Side-chain swaps in a minibinder against a Hymenobacter META domain-containing protein

The target was a META domain-containing protein from Hymenobacter, or possibly one domain of it: MRIPLLFTTITTAALLGSCATREPAETNQTPATAATPLRGTYWVLHQLGNSAVTTPADSQELYLTLSADSSNSAQGQAGCNRFRGRFTLAANDQLSFSPLMSTKMACPRLALESRYISALEGTTRYQLAGDTLRLLGAPAGTQVVAQFHAGTAPE

The starting design was a 65-residue minibinder: NPLFRPRFRYWYDPRTGRWYGNLWFYDRDGRLLGEEEMTARSRDDLLEFARFLQDEFEEYMRRLQ

The site centred on target strand residues R82, R84, R86 and M101 to T103, along with loop residues P99 and K104. The binder's third strand paired with the target through backbone hydrogen bonds, from E37 to target K104 and from T39 to target S102. Its helix laid hydrophobic side chains over target M101 and T103, while acidic binder residues formed salt bridges with target R82 and R86.

Nothing was measured at the bench; every structure and change in binding came from a model. Each candidate was made from, and compared with, the best design so far, called the current lead.

The first candidate carried Y20F in the binder's second strand, where the tyrosine rested against target K104. Compared with the starting design, it produced equivalent predicted binding and was not kept. The phenylalanine made the same contact, suggesting that the hydroxyl added little.

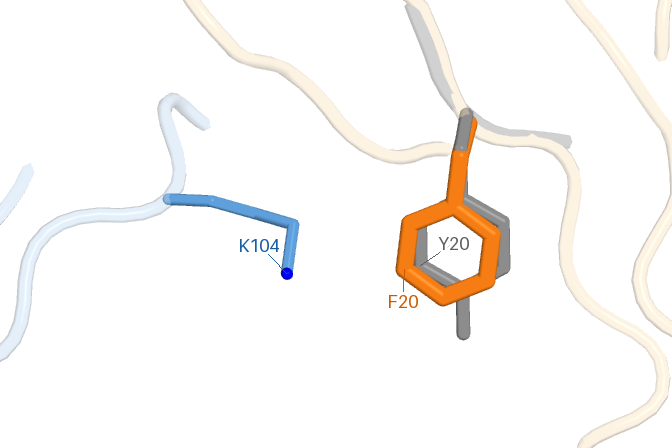
Y20F is shown beside target K104, with the old side chain gray, the new one orange and the target residue blue. Throughout, dashed lines are the polar contacts of just the one model drawn; the text goes by what most predictions agree on, which may be fewer bonds.

E37K reversed the charge of the third-strand residue whose backbone bonded to target K104. It produced a gain in predicted binding, and this candidate became the current lead. The backbone bond remained, so the contacts did not explain the gain. One possibility is that lysine eased repulsion within the binder's acidic run of E35, E36 and E37.

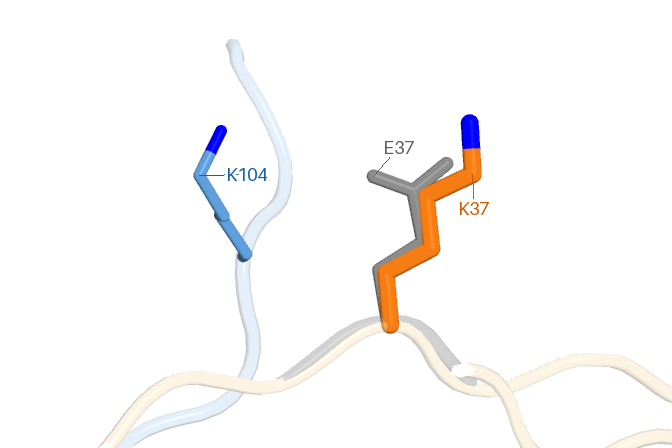
E37K is shown with target K104, with the old binder laid onto the new pose.

F49L changed a helix residue whose ring lay across target R84, M101, S102 and T103. Its predicted effect was to reduce binding, and it was dropped. Leucine still reached M101 and S102 but lost R84 and T103. Though also hydrophobic, it was probably too small to span this patch.

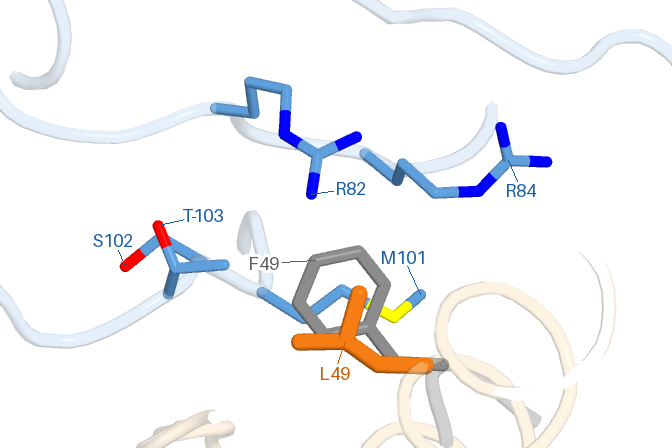
F49L is shown with target R82, R84 and M101 to T103.

The next candidate paired L33I, at a third-strand position with no lasting target contact, with D45Y in the helix, where the current lead's aspartate leaned on target M101. The pair weakened predicted binding and was discarded. I33 stayed out of contact, Y45 touched target P99 and M101, and binder E48 also settled against M101. Added contact thus did not guarantee a better design, and neither swap could be blamed alone.

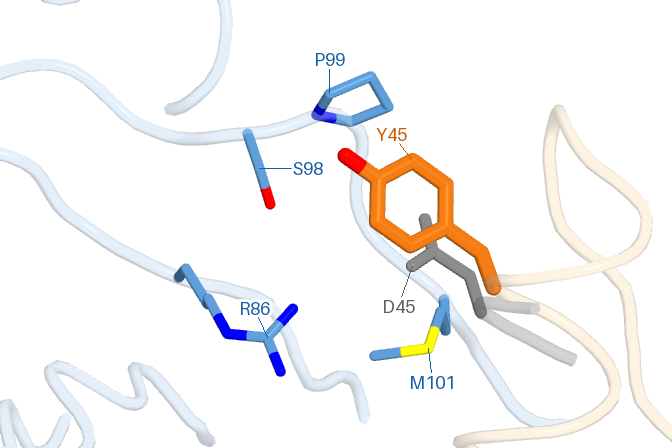
D45Y is shown with target R86, S98, P99 and M101.

F52E and Y60M came together in the helix, where F52 lay against target R84 and Y60 had no regular partner on the target. In the model, they left the binder holding on far less tightly and were rejected. Binder E52 and E56 formed salt bridges with R84, and binder R18 gained a hydrogen bond to the backbone of target L100. An aromatic ring can stack on arginine's flat charged group, whereas exposed salt bridges compete with water, so the trade may have been a poor one. Y60M could also have contributed.

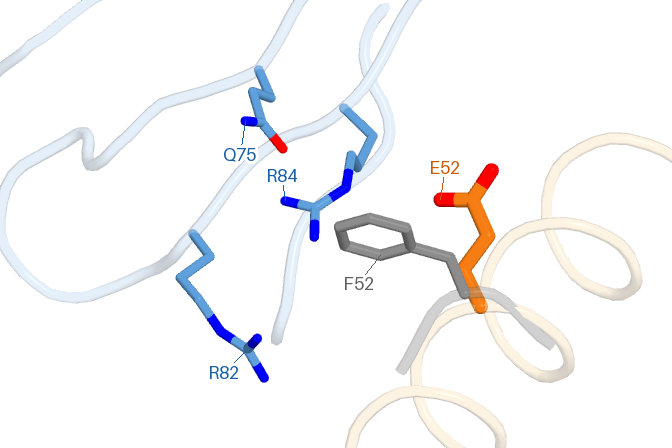
F52E is shown with target Q75, R82 and R84.

A40H replaced a third-strand alanine that sat against target M101. Compared with the current lead, it produced far looser predicted binding, so alanine stayed. The model could not place this binder reliably. A plausible reading is that a space suited to a methyl group could not take a polar ring.

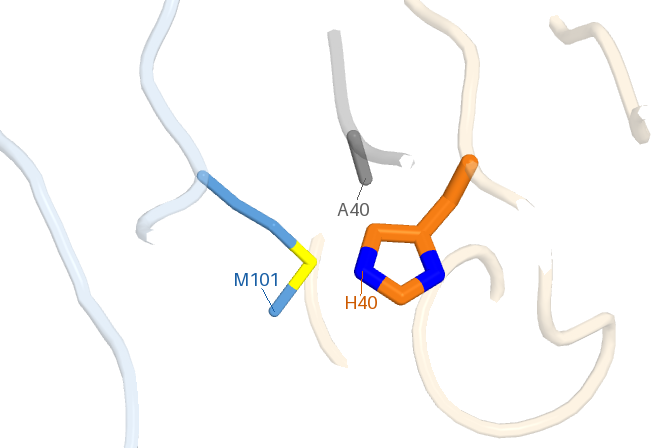
A40H is shown beside target M101.

E36K and L53M altered a third-strand glutamate that bridged to target R82 and a helix leucine that touched target T103. Introduced into the current lead, they produced a large loss in computed binding and were not kept. The binder sat differently, with K36 only grazing target M101 and M53 lying over M101 to T103. Repulsion between the lysine and R82 may have displaced it, although the swaps were not tested separately.

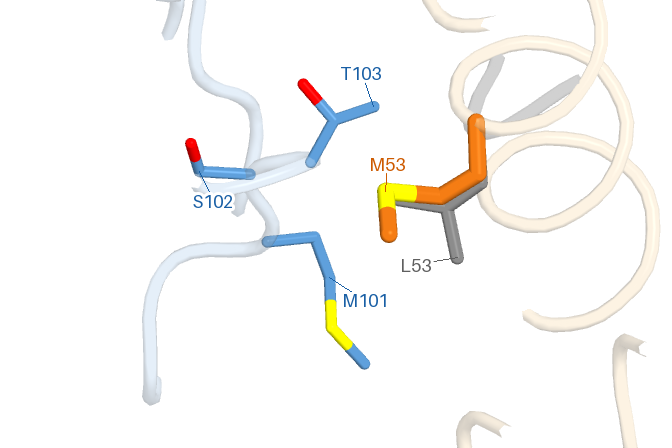
L53M is shown with target M101, S102 and T103, with the old binder laid onto the new pose.

E48S shortened a helix residue that had bridged to target R86 at the start but only brushed target M101 in the current lead. It did essentially nothing to predicted binding, and the lead stood. Serine made no lasting contact, suggesting that the glutamate was dispensable.

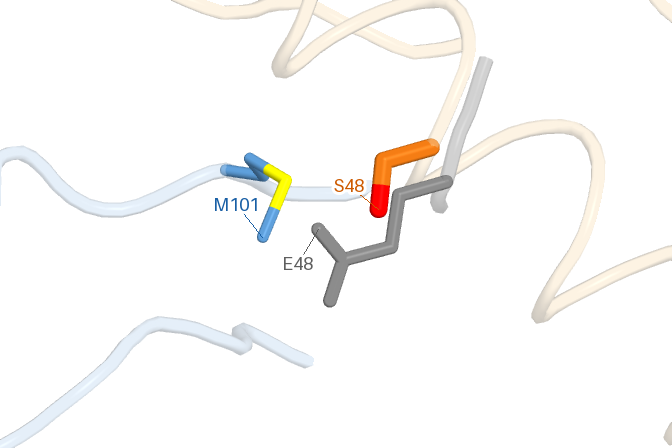
E48S is shown near target M101.

F57Y added a hydroxyl to a helix residue with no consistent target contact. It had no appreciable effect on modelled binding and was not carried forward. The tyrosine likewise found no partner on the target.

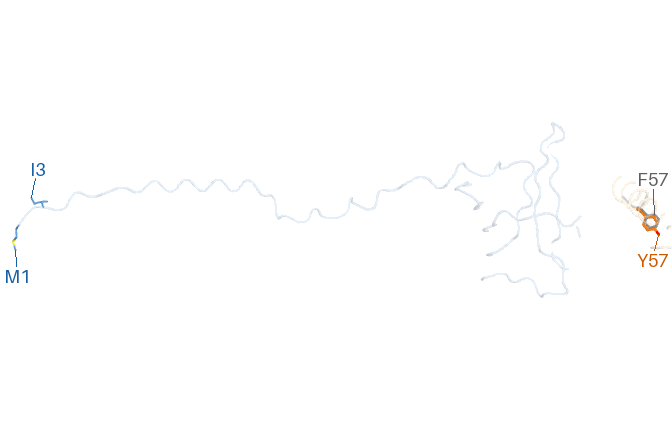
F57Y is shown with target M1 and I3.

Another candidate combined F57Y with F52E, again replacing the ring that lay on target R84. The binder was predicted to bind far less tightly, and the pair was dropped. E52 bridged to R84, binder R18 bonded to the backbone of target L100, and Y57 remained unengaged. Since F57Y alone had been neutral, F52E was the likely cause: complementary charge seemed a poor substitute for the ring.

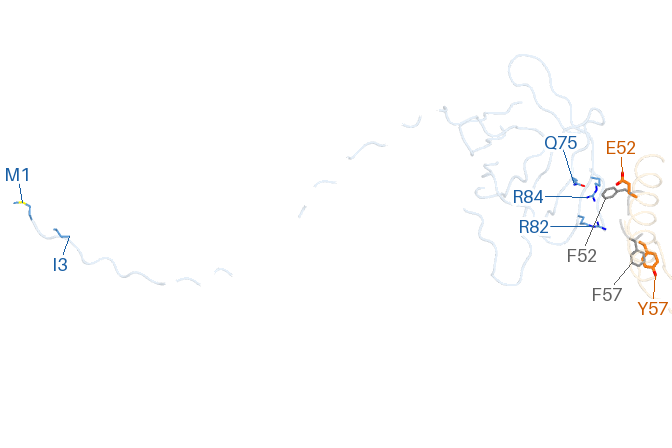
F52E and F57Y are shown with target M1, I3, Q75, R82 and R84.

F52Y changed that same neighbour of target R84, this time alone. Compared with the current lead, it produced tighter predicted binding and joined E37K in a new lead. Tyrosine preserved the packing on R84 that glutamate had given up. Its hydroxyl may have suited the polar surroundings, including target Q75, although no new bond appeared at this stage.

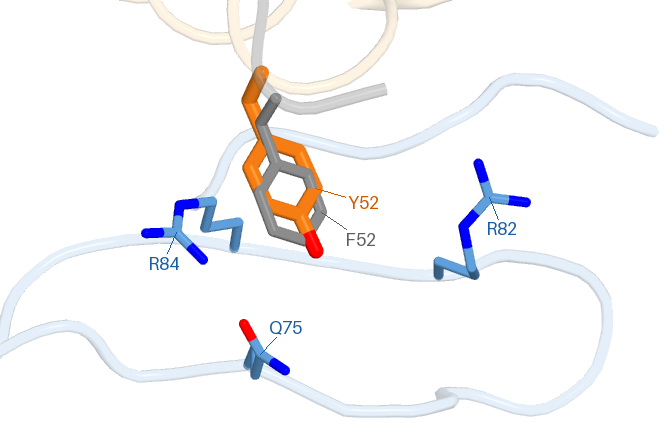
F52Y is shown with target Q75, R82 and R84.

R28Y changed a binder loop residue that lay away from the target. Introduced into the current lead, it produced no net change in computed binding and was left out. The tyrosine was also out of reach, which probably explained the indifference.

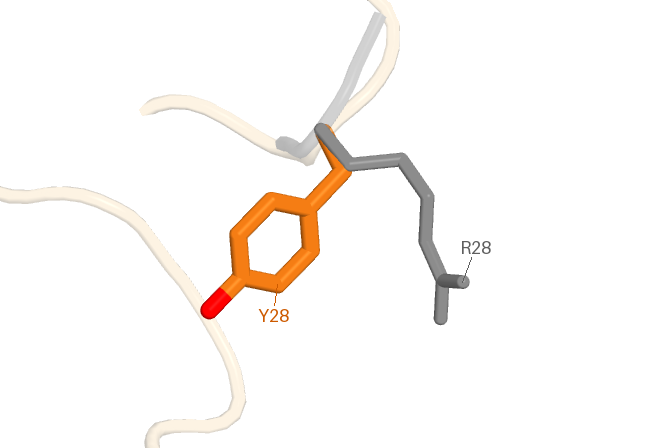
R28Y is shown with no target residue close enough to be drawn.

F49R returned to the helix ring covering target R84 and M101 to T103. Its predicted effect was to reduce binding sharply, so phenylalanine stayed. No dependable arrangement of the complex emerged. Arginine probably both sacrificed the ring's packing and brought a positive charge close to R84.

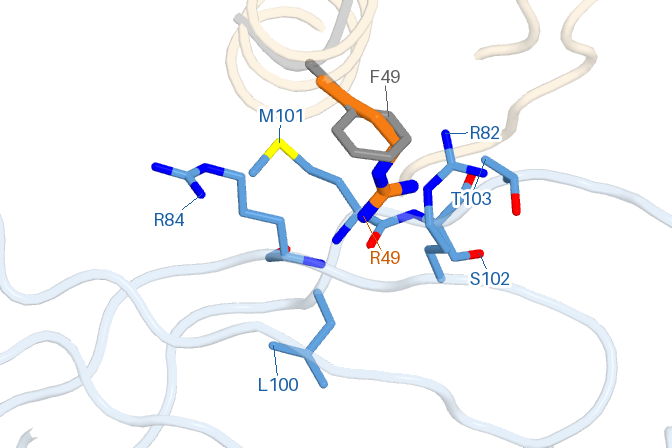
F49R is shown with target R82, R84 and L100 to T103, with the variant laid onto the earlier design's pose.

D45L replaced the helix aspartate resting on target M101. It greatly weakened predicted binding and was rejected. Leucine still touched M101, but binder L53 lost contact with target T103, hinting that the helix had shifted. As with tyrosine earlier, a larger, uncharged side chain may have fitted poorly near target R86, the aspartate's salt-bridge partner in the starting design.

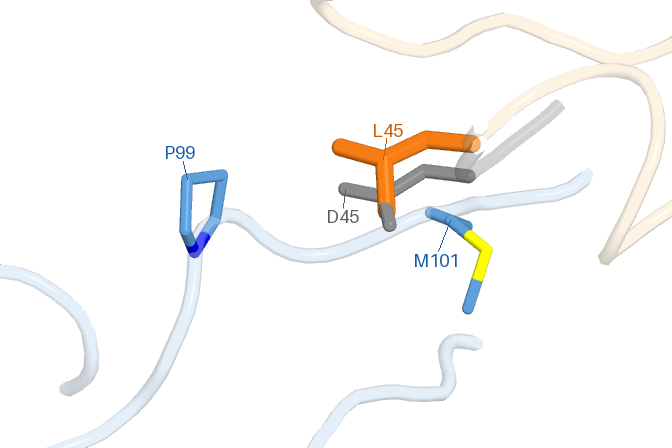
D45L is shown with target P99 and M101.

F49W and E56D enlarged the ring over target R84 and M101 to T103 while shortening the helix glutamate that bridged to target R82. In the model, they left the binder far more weakly bound, and neither was kept. The binder's placement was too uncertain to read contacts from. Tryptophan may have crowded the patch, aspartate may have fallen short of R82, or both.

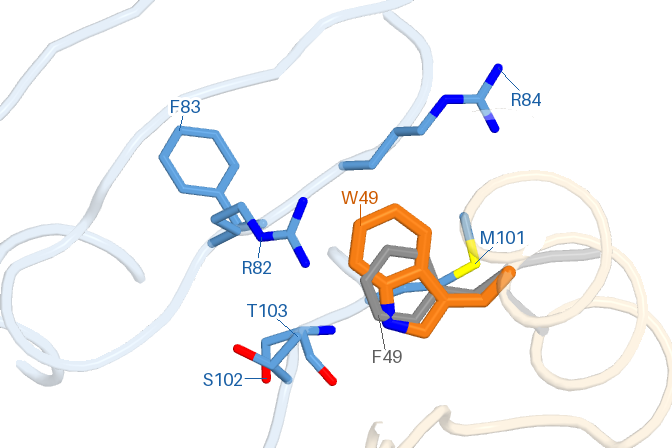
F49W is shown with target R82 to R84 and M101 to T103.

R41K and M61L changed a loop arginine that lay against target P99 and a helix methionine without lasting target contact. Compared with the current lead, they produced tighter predicted binding, and both were kept. K41 still rested on P99, and L61 stayed off the target. Elsewhere, binder R18 bonded to the backbone of target L100, and binder E56 packed against target R82. A subtle resettling may have helped, but the R18 bond had also appeared in much poorer candidates, and neither swap could be credited alone.

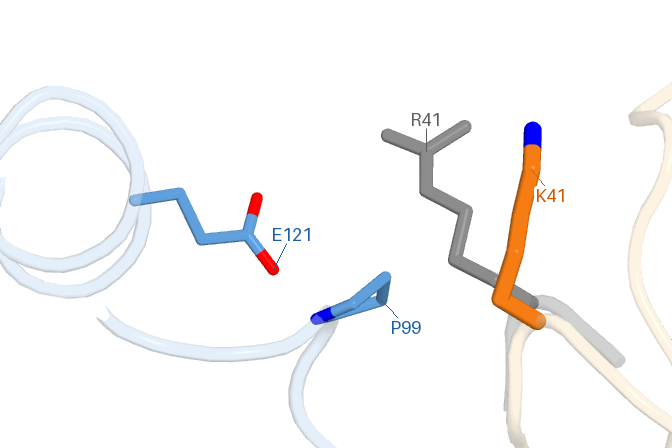
R41K is shown with target P99 and E121.

That candidate was the best overall, carrying E37K, R41K, F52Y and M61L: NPLFRPRFRYWYDPRTGRWYGNLWFYDRDGRLLGEEKMTAKSRDDLLEFARYLQDEFEEYLRRLQ

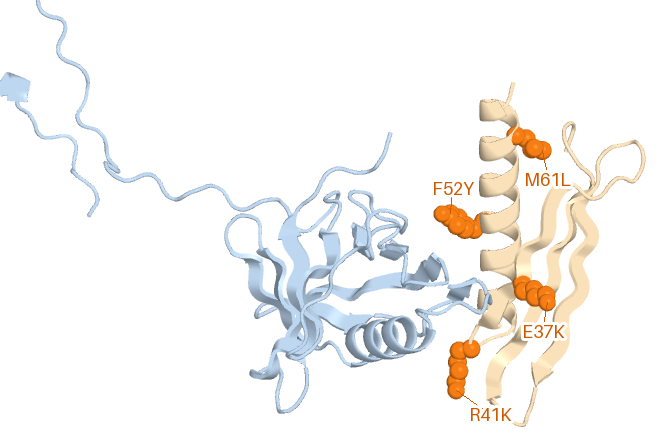
The whole final complex is shown with the target pale blue, the binder pale orange and the side chains that differ from the start as orange spheres.

The final design was predicted to bind far better than the start, and its interface was modelled with confidence. Binder Y52 now formed a hydrogen bond with target Q75, binder D45 and E48 bridged to target R86, and binder R63 bridged to target E155.

Against this target, the predictions favored a binder strand paired through positions 37 and 39 with the backbone of target K104 and S102, alongside a closely fitted helix. They preferred lysine at 37, a small alanine at 40 against target M101, and aspartate at 45 near target M101 and R86. Phenylalanine suited 49, spanning target R84 and M101 to T103, while 52 called for a ring on R84, with tyrosine the best tried. Glutamates at 36 and 56 facing target R82, leucine at 53 on target T103, and K41 with L61 were also favored, though only on evidence from paired swaps. Binder positions 20, 28, 48 and 57 tolerated the swaps tried. The predictions argued against bulk at 40, larger uncharged residues at 45, a smaller or positively charged residue at 49, and trading the ring at 52 for a salt bridge.